The target was a pyridoxamine 5'-phosphate oxidase N-terminal domain-containing protein from Chloroflexota. Its site spanned helices, strands and loops, mixing arginines with nonpolar patches of proline, leucine and aromatic side chains.

Target sequence: MTSTEPDPAGEDAGRRGDPPPARLIGLSPYHPEMQPQRLRTPAPDPDRLLPPEAHLSARIRAFLEDVHAVTIGTTGPDGEPHQAVAWYRLEPDDRILLNSRWPRRWPTDLSRDGRCSLAILDEANPMRWVGLAGVVETRIDDLETARDDICALAVRYADDGPETIARFRSQPRVSFRVRITAVHDHLGDE

The starting design was a 66-residue minibinder with two helices joined by a long loop: KKYTEEEIKKAKQQLEIDVLSLEAILTGAPPDPADNDPLYSDPEFIKLLIEDIIELIEILIEAAKQ

Folding the sequences together gives this model.
């Protein structure tokens, strides 16, 4: 069904003889070939193999279980790097849970290309940080579940009042479960 | 094409997501400091949302005929 090789004709009506549209020079993150179904959860691809998960040492696990912001690096449709700041949680199975409202660029990027890079800094000493390579393993579109996730993150990160919780529950939300594929420990000694 | 209950459920969920996303754009939701290239002003993204909404409505209309 899905081709593993690029189509030699890689372009539609604008290819070959036309001047390149702005989307070919990487100015718009939503072209080319953006289709309505790309806003939806893709069907599982049984031929897709994810990289092996990385081992988390006890000191990395302890750091990630503390409350920190995460900087999320994503890949735009032209291969251009982008970044966003968000909340996260380390799950008991060592996946990173991320949550976003729609519409935003970083969940759109992750839905197209699940590779990501995470940086998590110690706010008290930002020279201490952990870098993670990751790949999205699961996208969670069930609105009740995704809304529960952001509300749980809000409790973990901030003392948000009932108005903020109600606002989160009114938003279109999505969760991602990210497999950690590499760890870069910059926490230093002592 | 006959749609399963699961496909209908997913179509309804995605339609709600798309409609709420379009509402956020139309009401001028506050800038998201985590988004360096916000989708809110991109006409191609707005067009994609509208096309997805139309497609999902067509799916739900066909499902109602089953």
């Amino acid at each position: 069904m899905t081709s593993t090789e690029p189509d030699p004709a890689g372009e539609d009506a604008g290819r070959r003889g036309d001047p390149p549209p702005a989307r070919l020079i990487g100015l718009s993150p939503y072209h080319p070939e953006m289709q309505p179904q790309r806003l939806r959860t893709p069907a599982p691809d049984p031929d897709r193999l994810l990289p092996p998960e990385a081992h988390l040492s006890a000191r990395i696990r302890a750091f990630l279980e503390d409350v920190h912001a995460v900087t999320i690096g994503t890949t735009g449709p032209d291969g251009e790097p982008h970044q966003a700041v968000a909340w996260y949680r380390l799950e008991p199975d060592d996946r990173i849970l991320l949550n976003s409202r729609w519409p935003r660029r970083w969940p759109t990027d992750l839905s197209r290309d699940g590779r990501c890079s995470l940086a998590i800094l110690d706010e008290a000493n930002p020279m201490r940080w952990v870098g993670l390579a990751g790949v999205v393993e699961t996208r969670i579109d069930d609105l009740e579940t995704a809304r529960d996730d952001i509300c749980a993150l809000a409790v973990r990160y901030a003392d948000d009042g009932p108005e903020t919780i109600a606002r989160f529950r009114s938003q279109p939300r999505v969760s991602f479960r990210v497999r950690i594929t590499a760890v870069h420990d910059h926490l230093g000694d002592e | 094409k006959k749609y399963t209950e699961e496909e209908i459920k997913k179509a309804k969920q995605q339609l709600e997501i798309d409609v709420l996303s379009l509402e956020a754009i139309l009401t001028g939701a506050p800038p998201d400091p985590a988004d360096n290239d916000p989708l809110y002003s991109d006409p191609e993204f707005i067009k994609l949302l509208i096309e997805d909404i139309i497609e999902l409505i067509e799916i739900l209309i066909e499902a109602a005929k089953q």

Every structure and outcome here reflects a computer prediction, not a laboratory measurement. Each round made swaps in the parent, the best design up to that point, and was compared with it.

## Round 1: Gln13 to Val

The Gln13 to Val variant was predicted to bind about as strongly as the parent. In the binder's first helix, Gln13 had only grazed the target's Asp141, Asp142 and Leu143. Valine rested against Asp141 as the binder shifted, but a nonpolar group probably gained little beside an acid. The parent stayed.

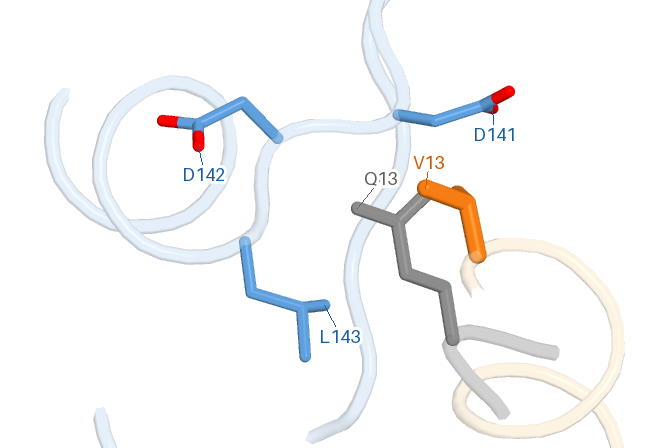
Gln13 to Val near the target's Asp141, Asp142 and Leu143, with the old side chain gray, the new one orange and target residues blue. Each close-up shows one of several predicted models, with close polar atoms joined by dashes; the text goes by what most predictions agree on, which may be fewer bonds.

## Round 2: Leu48 to Tyr, Asp52 to Trp

With Leu48 to Tyr and Asp52 to Trp in the second helix, the complex was expected to be less stable. Both original residues had touched the target's Leu39, and Asp52 had formed a salt bridge with its Arg40. The variant could not be placed reliably. Crowding or the lost charge might have been responsible, and neither swap was kept.

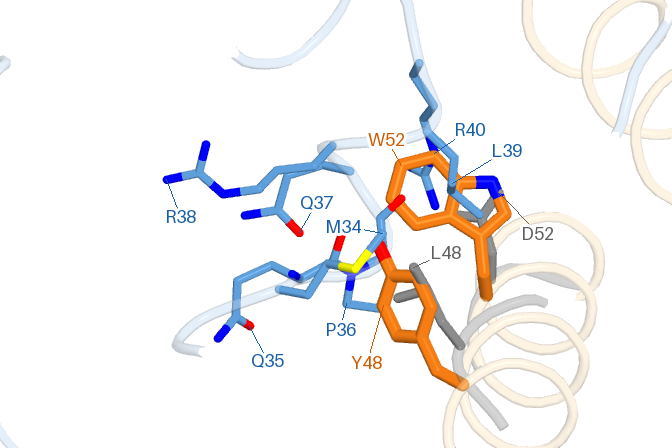
Leu48 to Tyr and Asp52 to Trp, overlaid on the parent's pose beside target residues Met34 through Arg40.

## Round 3: Leu20 to Arg, Leu48 to Thr

The variant with Leu20 to Arg and Leu48 to Thr was dropped, being predicted to bind worse. Leu20, in the first helix, had lain against the target's Pro172, and Leu48 against its Leu39. No dependable pose emerged. Both swaps put polar groups at greasy contacts, so either could have done the damage.

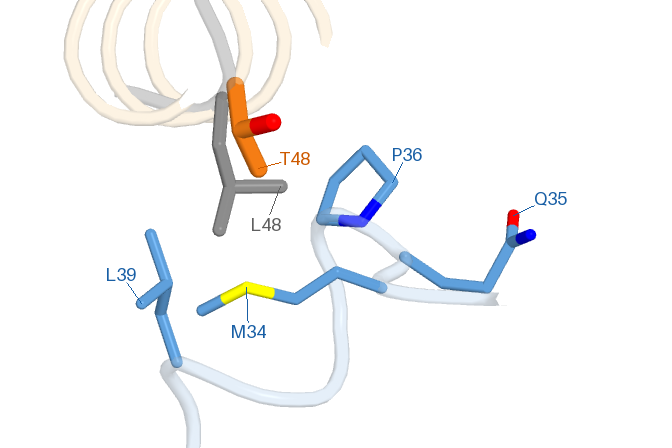
Leu48 to Thr, overlaid on the parent's pose near the target's Met34, Gln35, Pro36 and Leu39.

## Round 4: Glu51 to Gln

The Glu51 to Gln variant probably bound less strongly, according to the prediction, and was discarded. Glu51, in the second helix, had no lasting contact with the target, yet removing its charge left the binder's placement uncertain. The contacts did not explain this.

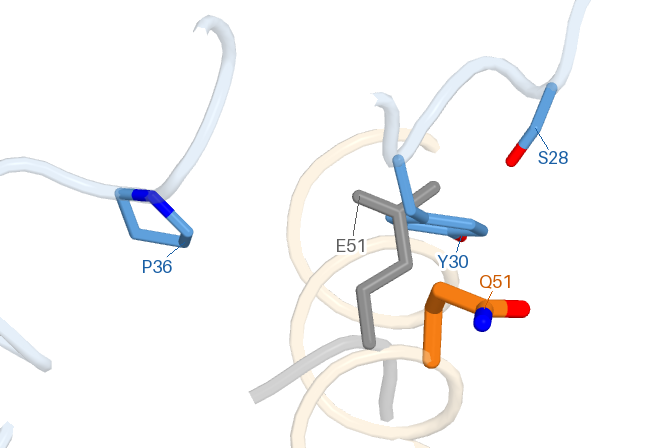
Glu51 to Gln, shown with the target's Ser28, Tyr30 and Pro36.

## Round 5: Glu16 to Arg, Asp32 to Val

Once the binder acquired Glu16 to Arg and Asp32 to Val, the modelled complex was less stable. Glu16, in the first helix, had paired with the target's Arg147 and touched its Leu143. Asp32, in the loop, had paired with the target's Arg104. The variant had no trustworthy pose, plausibly because one acid was reversed in charge and the other neutralized. Their effects could not be separated, and both swaps were dropped.

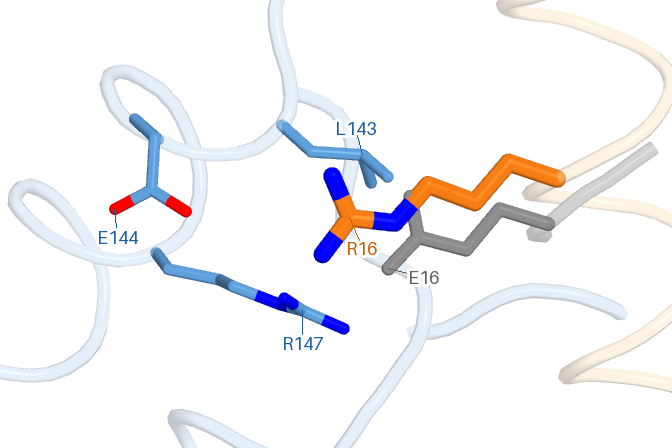
Glu16 to Arg beside the target's Leu143, Glu144 and Arg147.

## Round 6: Glu55 to Asp

Glu55 to Asp brought no predicted gain or loss. The shorter acid in the second helix gave up a salt bridge to the target's Arg40, and the binder shifted. That bridge was apparently dispensable, perhaps because the binder's Asp52 also paired with Arg40. The parent stood.

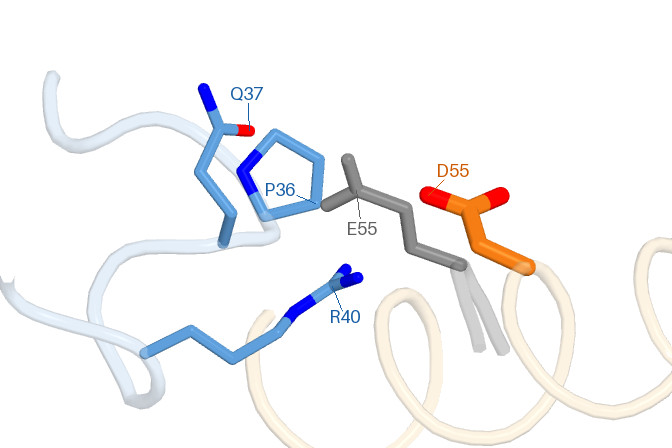
Glu55 to Asp near the target's Pro36, Gln37 and Arg40.

## Round 7: Gln13 to Asn

The Gln13 to Asn variant was computed to bind about as strongly as the parent. Where glutamine had made only glancing contact, the shorter amide hydrogen-bonded to the backbone of the target's Asp141 and nestled against its Leu143. A new hydrogen bond need not pay, since polar groups give up water to form it. The swap was not adopted in this round.

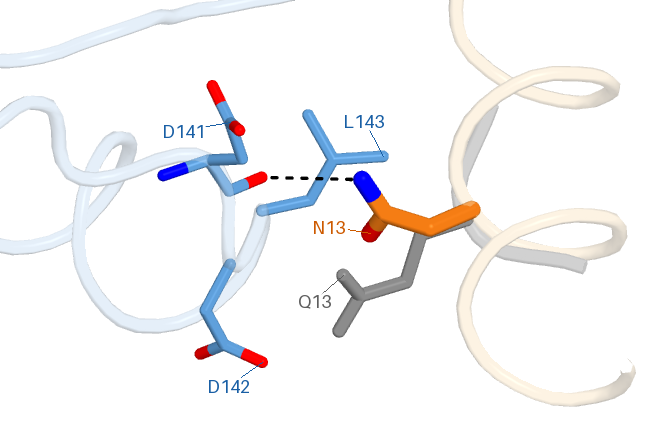
Gln13 to Asn beside the target's Asp141, Asp142 and Leu143.

## Round 8: Gln13 to Asn, Ala24 to Phe

With Gln13 to Asn and Ala24 to Phe, the complex was predicted to be more stable. In a shifted pose, Asn13 hydrogen-bonded to the target's backbone at Asp141 and Leu143. Farther along the first helix, Ala24 had scarcely reached the target's Pro103, whereas phenylalanine lay against its Arg101, a side chain that suits aromatic rings. Since Asn13 alone had been neutral, Phe24 probably supplied the gain, possibly with its help. This variant became the parent.

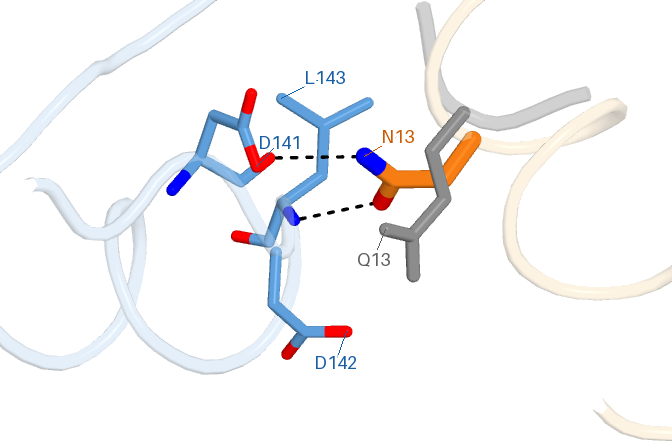
Gln13 to Asn in the double variant, with the target's Asp141, Asp142 and Leu143.

## Round 9: Ala34 to Asp

Ala34 to Asp was rejected, with worse binding predicted. Neither residue held a contact with the target from this loop position. The binder moved, gaining a salt bridge from Glu55 to the target's Arg38, but Asn13 came off the target's Asp142, and Gln14 and Asp52 lost contacts with its Leu39. Any cost therefore seemed indirect.

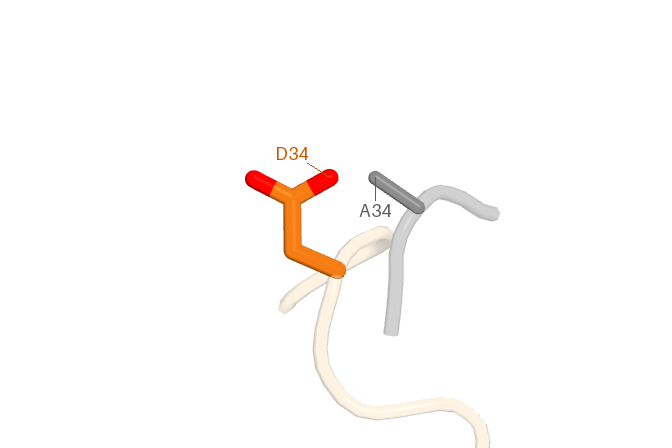
Ala34 to Asp, with the old binder overlaid on the new pose and no target residue near enough to draw.

## Round 10: Ser41 to Pro

The Ser41 to Pro variant was predicted to bind far more strongly. Serine, in the loop, had made no steady contact, and proline merely brushed the target's Arg105. The larger changes came elsewhere as the pose shifted. The binder's Asp32 and Asp37 gained hydrogen bonds to the target's Gln171 and His82, respectively, and Phe24 settled against the target's Pro103 while Tyr40 left it. Proline restricts the backbone, so it may have favored a better-fitting loop shape. This became the parent.

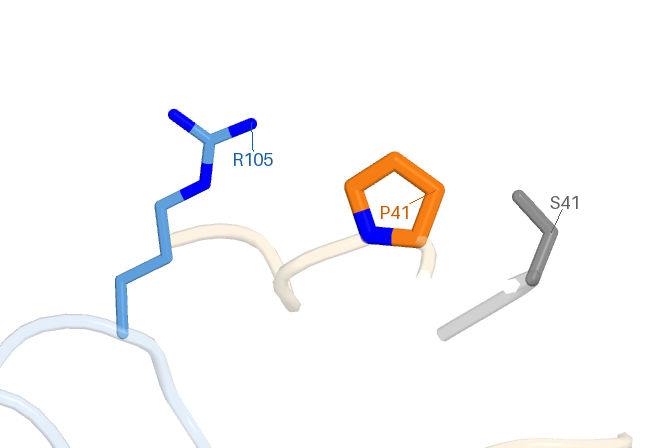
Ser41 to Pro beside the target's Arg105.

## Round 11: Pro31 to Glu, Asp32 to Leu

Given Pro31 to Glu and Asp32 to Leu in the loop, the complex was expected to be far less stable. Pro31 had skimmed the target's Arg104, and glutamate formed a salt bridge with its Arg101. Leucine, however, lost Asp32's links to the target's Arg104, Arg173 and Gln171 and made no steady contact. As in round 5, a nonpolar residue seemed ill suited here, though removing proline might also have loosened the loop. Neither swap was kept.

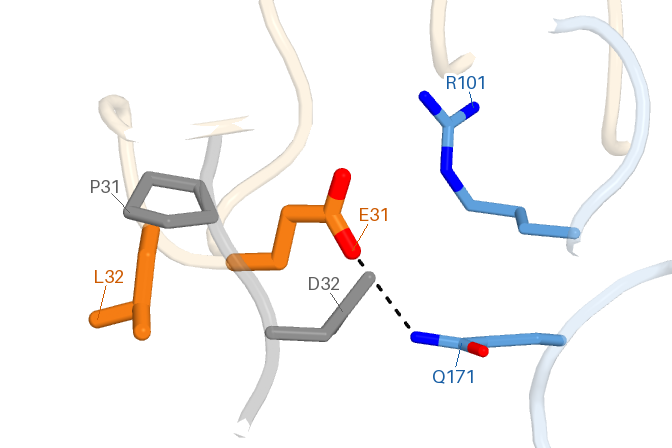
Pro31 to Glu and Asp32 to Leu near the target's Arg101 and Gln171, with the old binder overlaid on the new pose.

## Round 12: Ser21 to Met, Pro33 to Asn

The variant with Ser21 to Met and Pro33 to Asn was set aside, predicted to bind worse. In the first helix, methionine kept serine's contact with the target's Pro103 and added its Trp102. In the loop, Pro33 had sat against the target's Trp87, Asp159 and Phe168, while asparagine found no lasting partner. Losing proline's fit against aromatic rings was a plausible cause, though neither swap was tried alone.

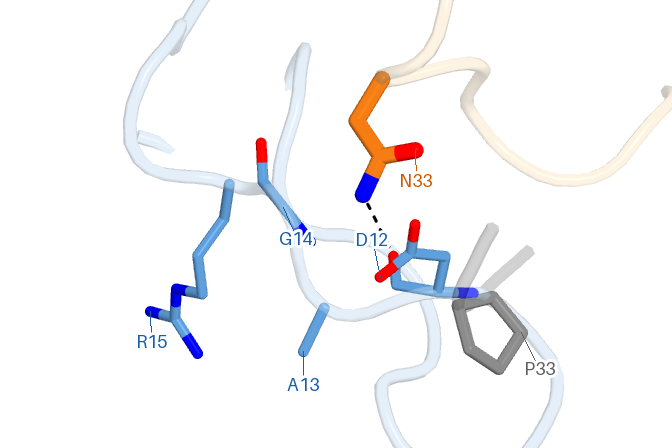
Pro33 to Asn near target residues Asp12 through Arg15, with the old binder overlaid on the new pose.

## Round 13: Asn13 to Trp

The Asn13 to Trp variant probably bound far less strongly, by prediction, and was dropped. Tryptophan touched the target's Asp141 and Leu143 but lost asparagine's hydrogen bonds to their backbone, and the binder's Glu16 slipped off Leu143. Valine had been tolerated earlier without such bonds, so bulk seemed the likelier problem.

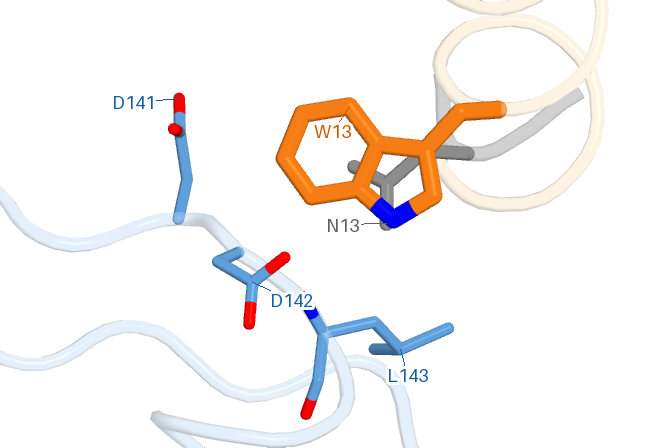
Asn13 to Trp beside the target's Asp141, Asp142 and Leu143.

## Round 14: Ala34 to Asp

With Ala34 to Asp in the current parent, the modelled complex was far more stable. Ala34 had by now been resting on the target's Trp87, with a hydrogen bond between their backbones. Aspartate lost that bond but stayed against Trp87, reached the target's Ile150 and Phe168, and formed a salt bridge with its Arg173. The binder's Asp35 also gained contacts with the target's Arg104 and Trp106.

The same swap had hurt in round 9, when this position lacked a partner. The intervening Pro41 had apparently repositioned the loop so that the acid could reach Arg173. This variant became the parent.

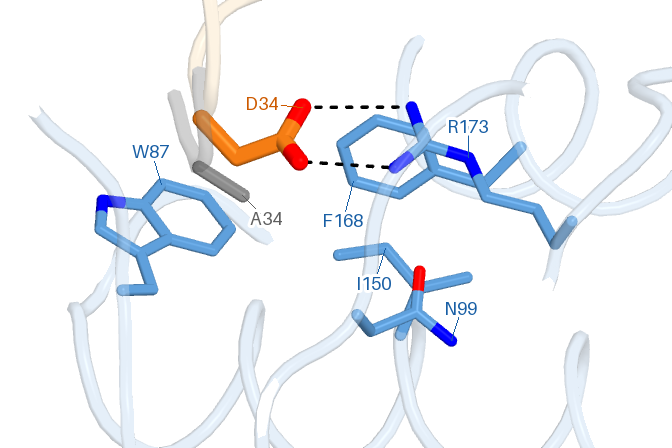
Ala34 to Asp among the target's Trp87, Asn99, Ile150, Phe168 and Arg173.

## Round 15: Leu39 to Val

The binder's Leu39 to Val swap gave neither gain nor loss in predicted binding. This loop residue still touched the target's Pro103, although its backbone hydrogen bond to the target's Arg105 disappeared. A smaller nonpolar side chain apparently sufficed, and the parent was retained.

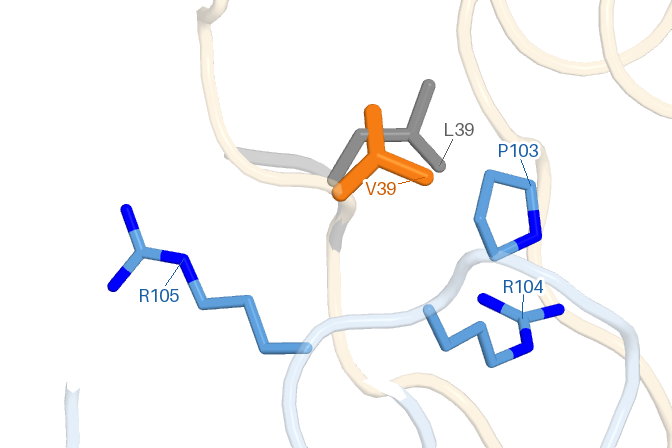
Leu39 to Val beside the target's Pro103, Arg104 and Arg105.

## What the predictions favored

The best design came from round 14 and carried Gln13 to Asn, Ala24 to Phe, Ala34 to Asp and Ser41 to Pro. It was predicted to bind far better than the starting design, with a confidently modelled interface.

Final sequence: KKYTEEEIKKAKNQLEIDVLSLEFILTGAPPDPDDNDPLYPDPEFIKLLIEDIIELIEILIEAAKQ

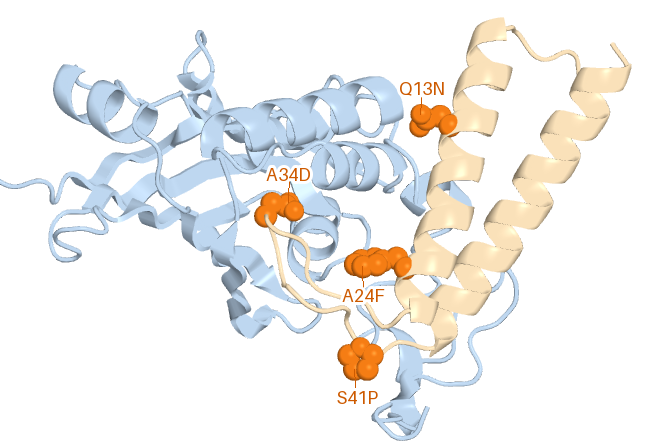
The final complex, with the target pale blue, the binder pale orange and side chains changed from the start as orange spheres.

The predictions favored an acidic, conformationally restrained binder loop. Asp32 paired with the target's Arg101, Arg104 and Arg173, Asp34 with its Arg173, and Asp35 with its Arg104, while Asp37 hydrogen-bonded to its His82. Pro33 lay against the target's Trp87 and Phe168, and Pro41 seemed to set the loop shape that made Asp34 useful.

On the helices, the favored design had an aromatic Phe24 against target residues Arg101 through Arg104, and a nonpolar Leu20 on the target's Pro172. Its acids Glu16 and Asp52 faced the target's Arg147 and Arg40, respectively. Binder position 13 tolerated small or medium side chains, position 39 leucine or valine, and position 55 either acid.

The predictions argued against tryptophan at binder position 13 and, for unclear reasons, glutamine at 51. Less certainly, because the swaps came in pairs, they disfavored removing the acids at 16, 32 and 52, the prolines at 31 and 33, or the leucines at 20 and 48.